Target, a DinB-like domain-containing protein from Fulvivirga: MGVISNSLIHALDGRNSHLPASVVLEGLKPEIAGKYIEGSPYTIWQQIEHINFWQERYIGHIKGQTLPKISDLEEGWPGEDAPSGKAELDAAISSLAAGIAEVRTMLSRGAEIKYPSNYNSGYDVITSMAMHLSYHLGQIMIMRRILGDYPPPSGGYTW

Starting design, a 78-residue minibinder: SRRAERARMLQQIAKDASEEWLAENGEHYTEEEKGRIRALAAAMLGTVDVTGIYAELRKIMTPEDLDSLLDSIEDALQ

Modelled complex:
Amino acid sequence: MGVISNSLIHALDGRNSHLPASVVLEGLKPEIAGKYIEGSPYTIWQQIEHINFWQERYIGHIKGQTLPKISDLEEGWPGEDAPSGKAELDAAISSLAAGIAEVRTMLSRGAEIKYPSNYNSGYDVITSMAMHLSYHLGQIMIMRRILGDYPPPSGGYTW
Amino acid sequence: SRRAERARMLQQIAKDASEEWLAENGEHYTEEEKGRIRALAAAMLGTVDVTGIYAELRKIMTPEDLDSLLDSIEDALQ
């Protein structure tokens, strides 16, 4: 595996920068995920679904899929503030983890990485995915701290 | 309200992305056309049927320009 691919895997994992998604989301309960925070336009649940929405599009891009254009400015944000329950929350967290694992596998195997014309390369798409993930995980971590739901069970004192 | 705050934020993002796209790609549009493009992009909110919005944009823009503009807005919404 080349140096660029390994660097992108590290970026997706938050290595040397922040807690990985699996730890940031560890132990999250539906009532916390749906809780309003003054000054935040979105709940943690809406953040998780937003990550999943864009992750699916990034993965579609690197697989060479033609995706529909955004037709609603709210499309990447669910209207519901909270998951319907634990099962829906767990499914969304599992989907998020599965998307990261899929891109890691593609990079590790040297799979062909495609891209639409508005990106410079397939690596540029994965860089965007990693930055988007880190950005929203940071928001989720501070939201969990504000709500008194910190640290996650595996700890939260690094970065 | 939170929904009104979200809508205003998203409209501003779309307007800013449209302005940036127009600065780079919109030299041949008039100021009136540019204003209409920004307004139509920002109107893509909620339950609004975008078919009418796309029809209005296509009166001003080629399909290629519209696709490119929508890509820029998508990038800004991430």
């Amino acid at each position: 595996m080349g140096v660029i691919s390994n660097s992108l895997i590290h970026a997706l994992d938050g290595r040397n920068s922040h807690l990985p998604a699996s730890v940031v989301l560890e132990g999250l309960k539906p009532e916390i995920a749906g809780k309003y925070i003054e000054g935040s336009p979105y709940t943690i649940w809406q953040q998780i679904e937003h990550i999943n929405f864009w992750q699916e599009r990034y993965i579609g891009h690197i697989k060479g899929q033609t995706l529909p254009k955004i037709s609603d400015l709210e499309e990447g944000w669910p209207g519901e503030d909270a998951p319907s329950g634990k099962a829906e929350l767990d499914a969304a967290i599992s989907s998020l983890a599965a998307g990261i694992a899929e891109v890691r596998t593609m990079l590790s195997r040297g799979a062909e990485i495609k891209y639409p014309s508005n990106y410079n390369s397939g690596y540029d798409v994965i860089t965007s995915m990693a930055m988007h993930l880190s950005y929203h995980l940071g928001q989720i971590m501070i939201m969990r701290r504000i709500l008194g739901d910190y640290p996650p069970p595996s700890g939260g004192y690094t970065w | 309200s939170r929904r009104a705050e979200r809508a205003r934020m998203l409209q501003q993002i779309a307007k800013d992305a449209s302005e940036e796209w127009l600065a780079e790609n919109g030299e041949h549009y008039t100021e009136e056309e540019k204003g209409r493009i920004r307004a139509l992009a920002a109107a893509m909110l909620g339950t609004v049927d975008v078919t009418g919005i796309y029809a209005e944009l296509r009166k001003i823009m080629t399909p290629e320009d519209l696709d490119s503009l929508l890509d820029s807005i998508e990038d800004a919404l991430q």

The site combines a looping stretch of the target (K69 to E74), a patch around Y36, P41 and Y42, and a helical surface bearing H50, W54, R57, Y58, H132 and H136. The binder starts with helix 1 against target P41, Y42, L73 and E74, its middle section beside target S71 to L73, and helix 4 running past target K69 toward W54. All structures and outcomes here are computed predictions, with no experimental check. Each round makes substitutions in the template, the best binder so far, and is compared with it.

Round 1. The modeled complex suggests that R2→L with L77→I leaves binding about unchanged. In helix 1, leucine keeps R2's packing on target Y36 but gives up a hydrogen bond to the target P41 backbone and a salt bridge to target D81. Binder M9 also loses touch with target Y42. In helix 4, isoleucine rests on target L73 as leucine does. The polar contacts of R2 seem dispensable in this pairing, and the starting design remains the template.

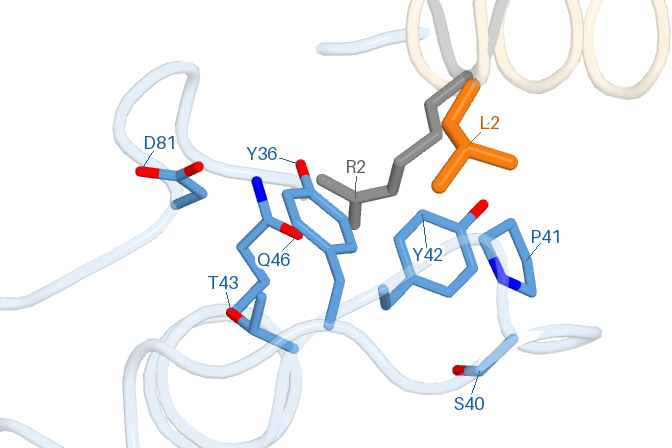
R2→L near target Y36, P41 and D81, with the old side chain gray, the new one orange and target residues blue. Dashes in these pictures mark polar contacts in a single prediction; a bond that most other predictions lack is treated as absent in the text.

Round 2. With R2→K and L77→F, the binder is predicted to bind less tightly. The variant cannot be placed reliably, so its contacts are unknown. Lysine preserves the charge at position 2, where even leucine is tolerated in round 1, so suspicion falls on fitting a bulky ring against target L73, though neither change is tested alone.

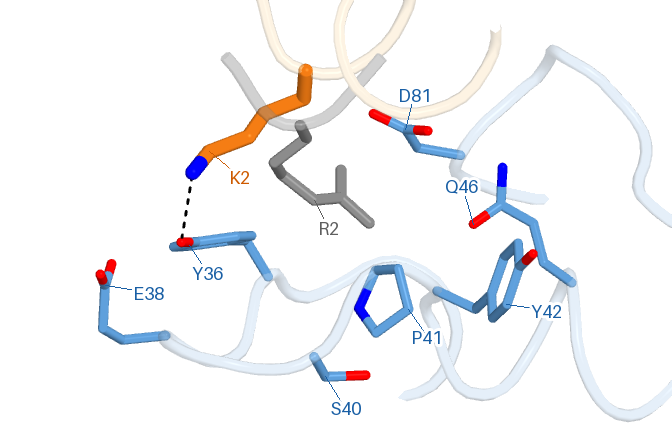
R2→K near target Y36, P41 and D81.

Round 3. If V50→L and L70→Q are made, predicted binding is far better. V50, in helix 3, only packs on target S71, whereas L50 forms a backbone-to-backbone hydrogen bond with it and reaches target L73. Nearby, binder V48 takes over from M44 in pairing with the target L73 backbone and packs on target E74, while binder Y54 settles on target S71. Binder M44 and L45 stop packing on target L73, and G46 loses its bond to target D72.

In helix 4, Q70 lies against target K69 as the leucine did, offering a polar group beside a charged neighbor. The new backbone pairing is a plausible source of the gain, but the two substitutions share the credit. This variant becomes the template.

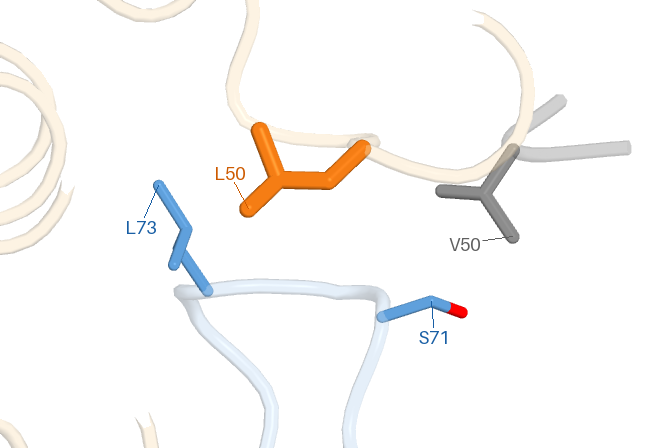
V50→L beside target S71 and L73, with the old binder laid onto the new pose.

Round 4. On the matter of E74→Q with L77→I, predicted binding suffers greatly. In the template, binder E74 in helix 4 makes a salt bridge with target R57, packs on target K69 and I70, and hydrogen bonds to the I70 backbone. The variant has no dependable pose. Glutamine has the same reach without the charge, and since L77→I is tolerated in round 1, albeit on the earlier template, losing the salt bridge is the likelier cause.

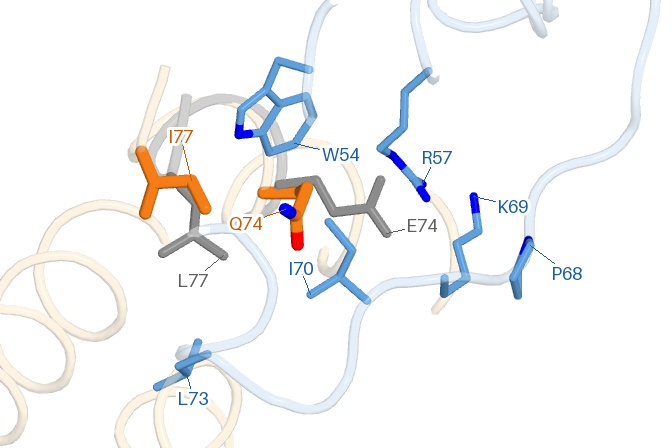
E74→Q and L77→I near target W54, R57, I70 and L73, with the variant laid onto the template's pose.

Round 5. As for R3→H with D49→G, the binder ends up binding far worse in the prediction, and its placement is uncertain. R3 in helix 1 forms a salt bridge with target E74, which a shorter, mostly neutral histidine is unlikely to keep. Binder D49 only grazes target S71, but it sits between the backbone-pairing residues 48 and 50, where glycine could add unwanted flexibility.

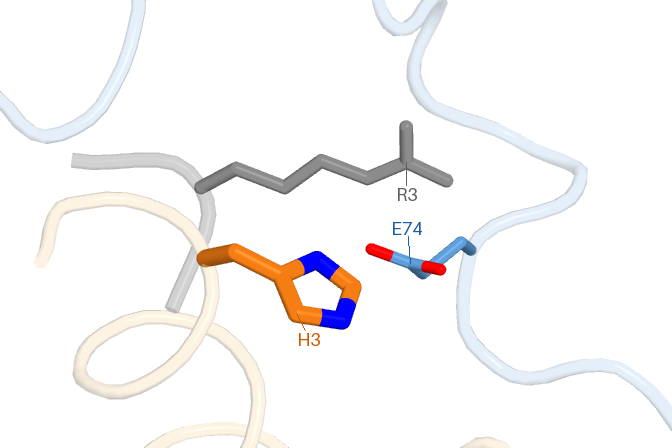
R3→H near target E74, with the variant laid onto the template's pose.

Round 6. The variant with A7→L and L10→A is expected to bind much less strongly than the template. Both positions are in helix 1, where L10 packs on target L73, E74 and W77 and A7 just brushes target E74. No trustworthy pose emerges. Alanine probably strips away hydrophobic packing that a leucine one turn away cannot replace, and that leucine may itself crowd the target.

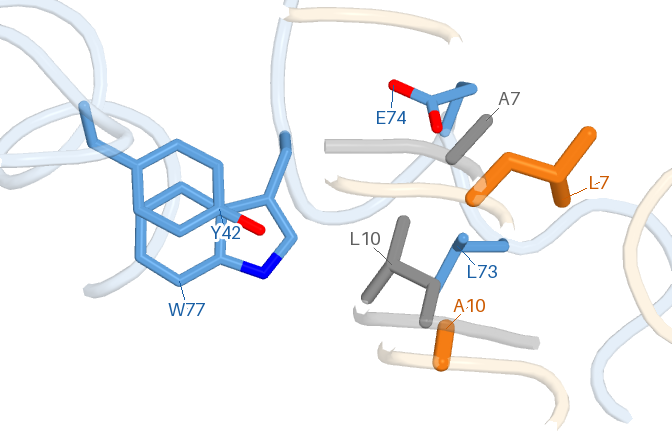
L10→A and A7→L near target Y42, L73, E74 and W77.

Round 7. The modeled complex suggests that R6→Y with E74→D greatly loosens binding, leaving no well-defined arrangement. R6 in helix 1 lies along target P41 and Y42, where a rigid ring may fit less well than a flexible chain. Aspartate keeps the charge at binder position 74 but is one carbon shorter, perhaps too short to reach both target R57 and the I70 backbone.

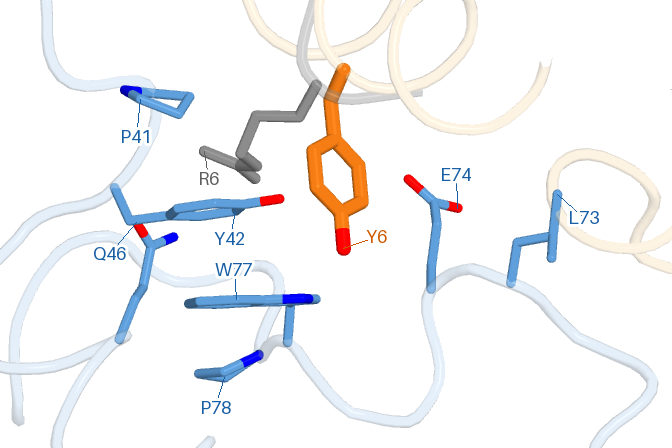
R6→Y near target P41, Y42 and Q46, with the variant laid onto the template's pose.

Round 8. With V48→A and L50→F, the binder appears in the model to bind far less tightly. Neither new residue holds a steady contact, so their backbone pairing with target L73 and S71 is gone. Binder A14 leaves target L73 and binder Y54 leaves target S71, while binder L45 moves onto both and Q11 onto L73. Side-chain size here seems to govern whether the backbones can meet.

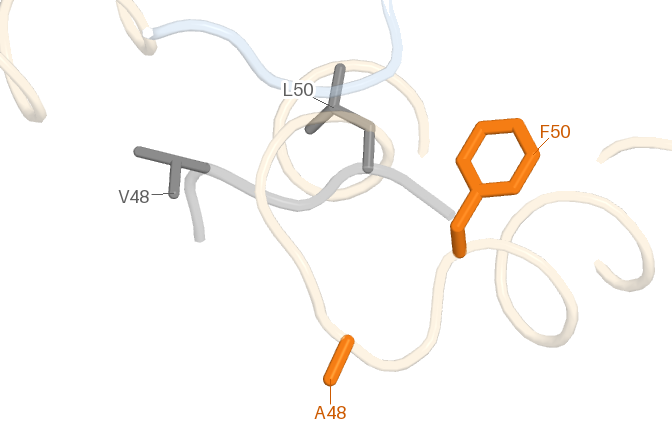
V48→A and L50→F, with the old binder laid onto the new pose and no target residue close enough to draw.

Round 9. If L77→P and Q78→S are made, binding is likely to be far poorer. In the template, L77 packs on target L73, and the terminal Q78 packs on target W54 and Y58 and hydrogen bonds to Y58. The variant's position is unresolved. Proline probably distorts the end of helix 4, and serine offers little surface to the two aromatic rings.

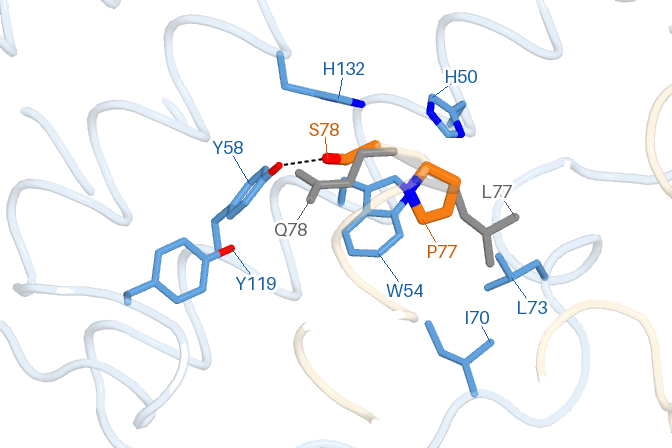
Q78→S and L77→P near target W54, Y58 and L73.

Round 10. On the matter of R6→S with D49→H, modeled binding suffers heavily. The binder adopts a different pose, in which S6 has no lasting contact in place of arginine's packing on target P41 and Y42. Binder H49 leaves the edge of target S71 to pack on target W45, E49, E88, A91 and A92, with a hydrogen bond to E49. These new contacts lie away from the original site and evidently do not compensate.

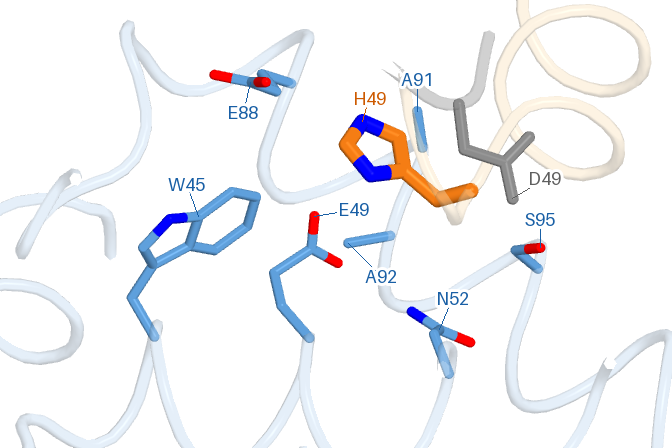
D49→H near target W45, E49, E88, A91 and A92, with the old binder laid onto the new pose.

Round 11. As for V48→I with L50→Q, the binder is predicted to end up binding far worse, with no credible pose. Both residues pair with the target backbone in the template. Glutamine puts a polar amide where leucine covers target L73, and isoleucine adds bulk beside target E74. Either could disturb the close approach that pairing needs.

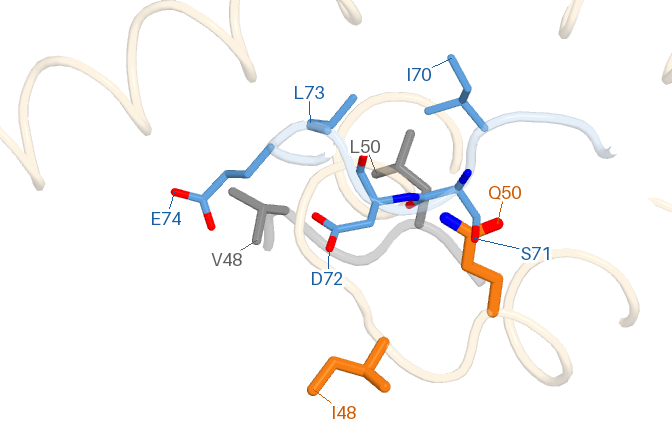
L50→Q and V48→I beside target S71 to E74, with the variant laid onto the template's pose.

Round 12. The variant with L50→A and E74→L is computed to bind much less strongly than the template and cannot be positioned with confidence. Alanine is probably too small to cover target L73, and leucine can make neither the salt bridge to target R57 nor the hydrogen bond to target I70. Separate parts of the interface change at once, so the loss cannot be divided between them.

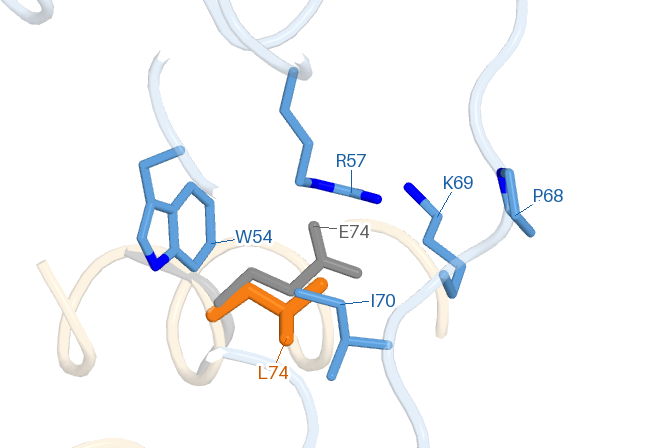
E74→L near target W54, R57 and I70, with the variant laid onto the template's pose.

Round 13. The modeled complex suggests that R6→K with V48→I sharply weakens binding, and the pose is unreliable. Both changes look conservative. However, lysine lacks the flat guanidinium group that arginine can lay against target P41 and Y42, and isoleucine, as in round 11, may be too large for the loop beside target L73 and E74.

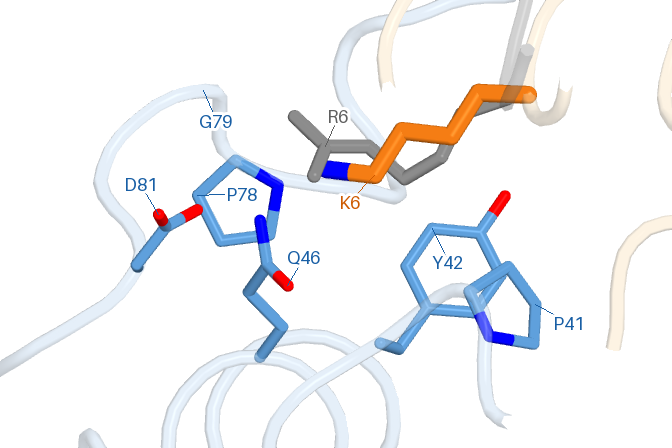
R6→K near target P41, Y42 and D81.

Round 14. With R6→A and E74→N, the binder is predicted to bind far less tightly, again without a settled placement. Alanine removes most of the side chain that rests on target P41 and Y42. Asparagine is both shorter than glutamate and uncharged, consistent with the idea that target R57 needs an acid of sufficient reach.

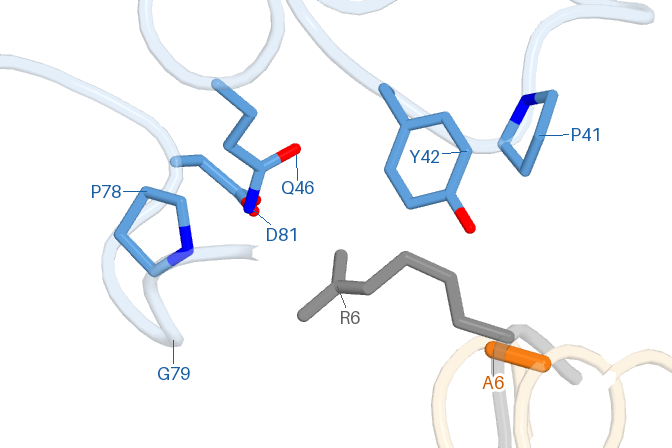
R6→A near target P41 and Y42, with the variant laid onto the template's pose.

Round 15. If I37→M and Q70→M are made, binding is expected to be much poorer. I37 in helix 2 has no persistent target contact, and binder Q70 packs on target K69. With no reliable pose for the variant, the contacts do not explain the loss. Methionine might disturb the binder's own packing at 37 or suit the charged neighbor of 70 less well.

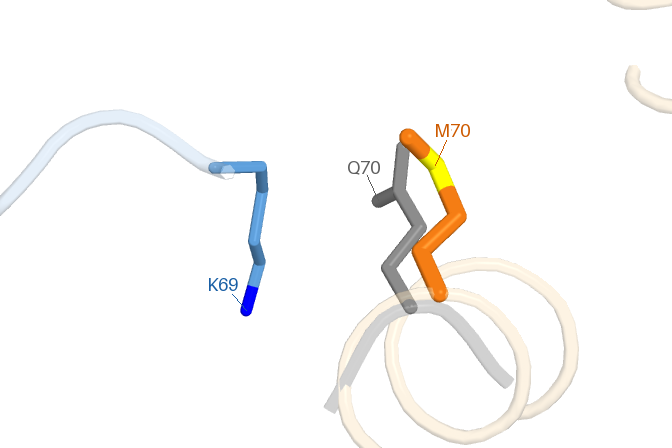
Q70→M near target K69, with the variant laid onto the template's pose.

Round 16. On the matter of R6→E with A14→L, predicted binding suffers badly. Yet E6 still packs on target P41 and Y42, and L14, also in helix 1, still packs on target L73. Binder L50 even adds packing on target S71, and binder D67 a salt bridge to target K69. The contacts do not account for the result, although glutamate near target D81 could be repelled.

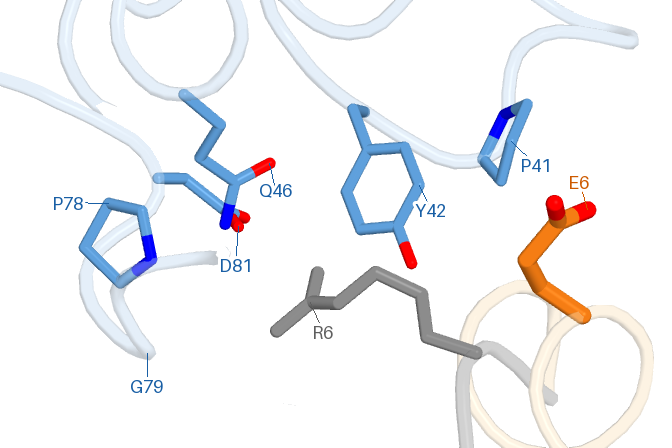
R6→E near target P41, Y42 and D81.

Round 17. As for L66→M with Q78→K, the binder ends up with better predicted binding. Position 66 in helix 4 makes no steady target contact before or after. K78 keeps the packing on target W54 and Y58, trades the hydrogen bond to Y58 for one to target Y119, and bonds through its backbone to target H50, H132 and H136. Binder E74 also gains packing on target W54. Lysine may seat the chain's end among the histidines, though M66 could contribute indirectly. Both substitutions are kept.

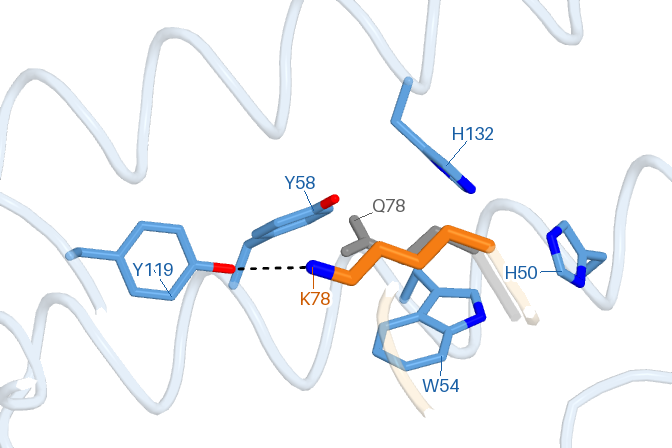
Q78→K among target H50, W54, Y58, Y119 and H132.

The best design overall is that of round 17, carrying V50→L, L66→M, L70→Q and Q78→K. It has a confidently modeled interface and is predicted to bind far better than the start.

Final design: SRRAERARMLQQIAKDASEEWLAENGEHYTEEEKGRIRALAAAMLGTVDLTGIYAELRKIMTPEDMDSLQDSIEDALK

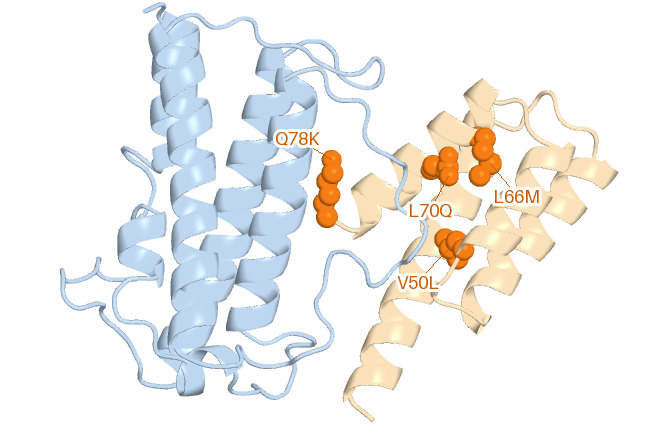
The whole final complex, with the target pale blue, the binder pale orange and side chains that differ from the start as orange spheres.

The predictions favor a binder that pairs its backbone with target S71 and L73, using valine at 48 and leucine at 50, and surrounds target L73 with the aliphatic side chains of L10, A14, L50 and L77. In helix 1 they favor arginine at 6, against target P41, Y42 and D81, and at 3, facing target E74, while position 2 tolerates leucine. In helix 4 they favor Q70 and D71 beside target K69 and a full-length glutamate at 74 for target R57. A terminal lysine then lies on target W54 and Y58, with its backbone at the histidines.

Since substitutions come in pairs, what to avoid is inferred: replacing binder R6 or E74 even with close relatives, resizing 48 or 50, shrinking L10, and putting proline or an aromatic ring at 77 all accompany weaker predicted binding.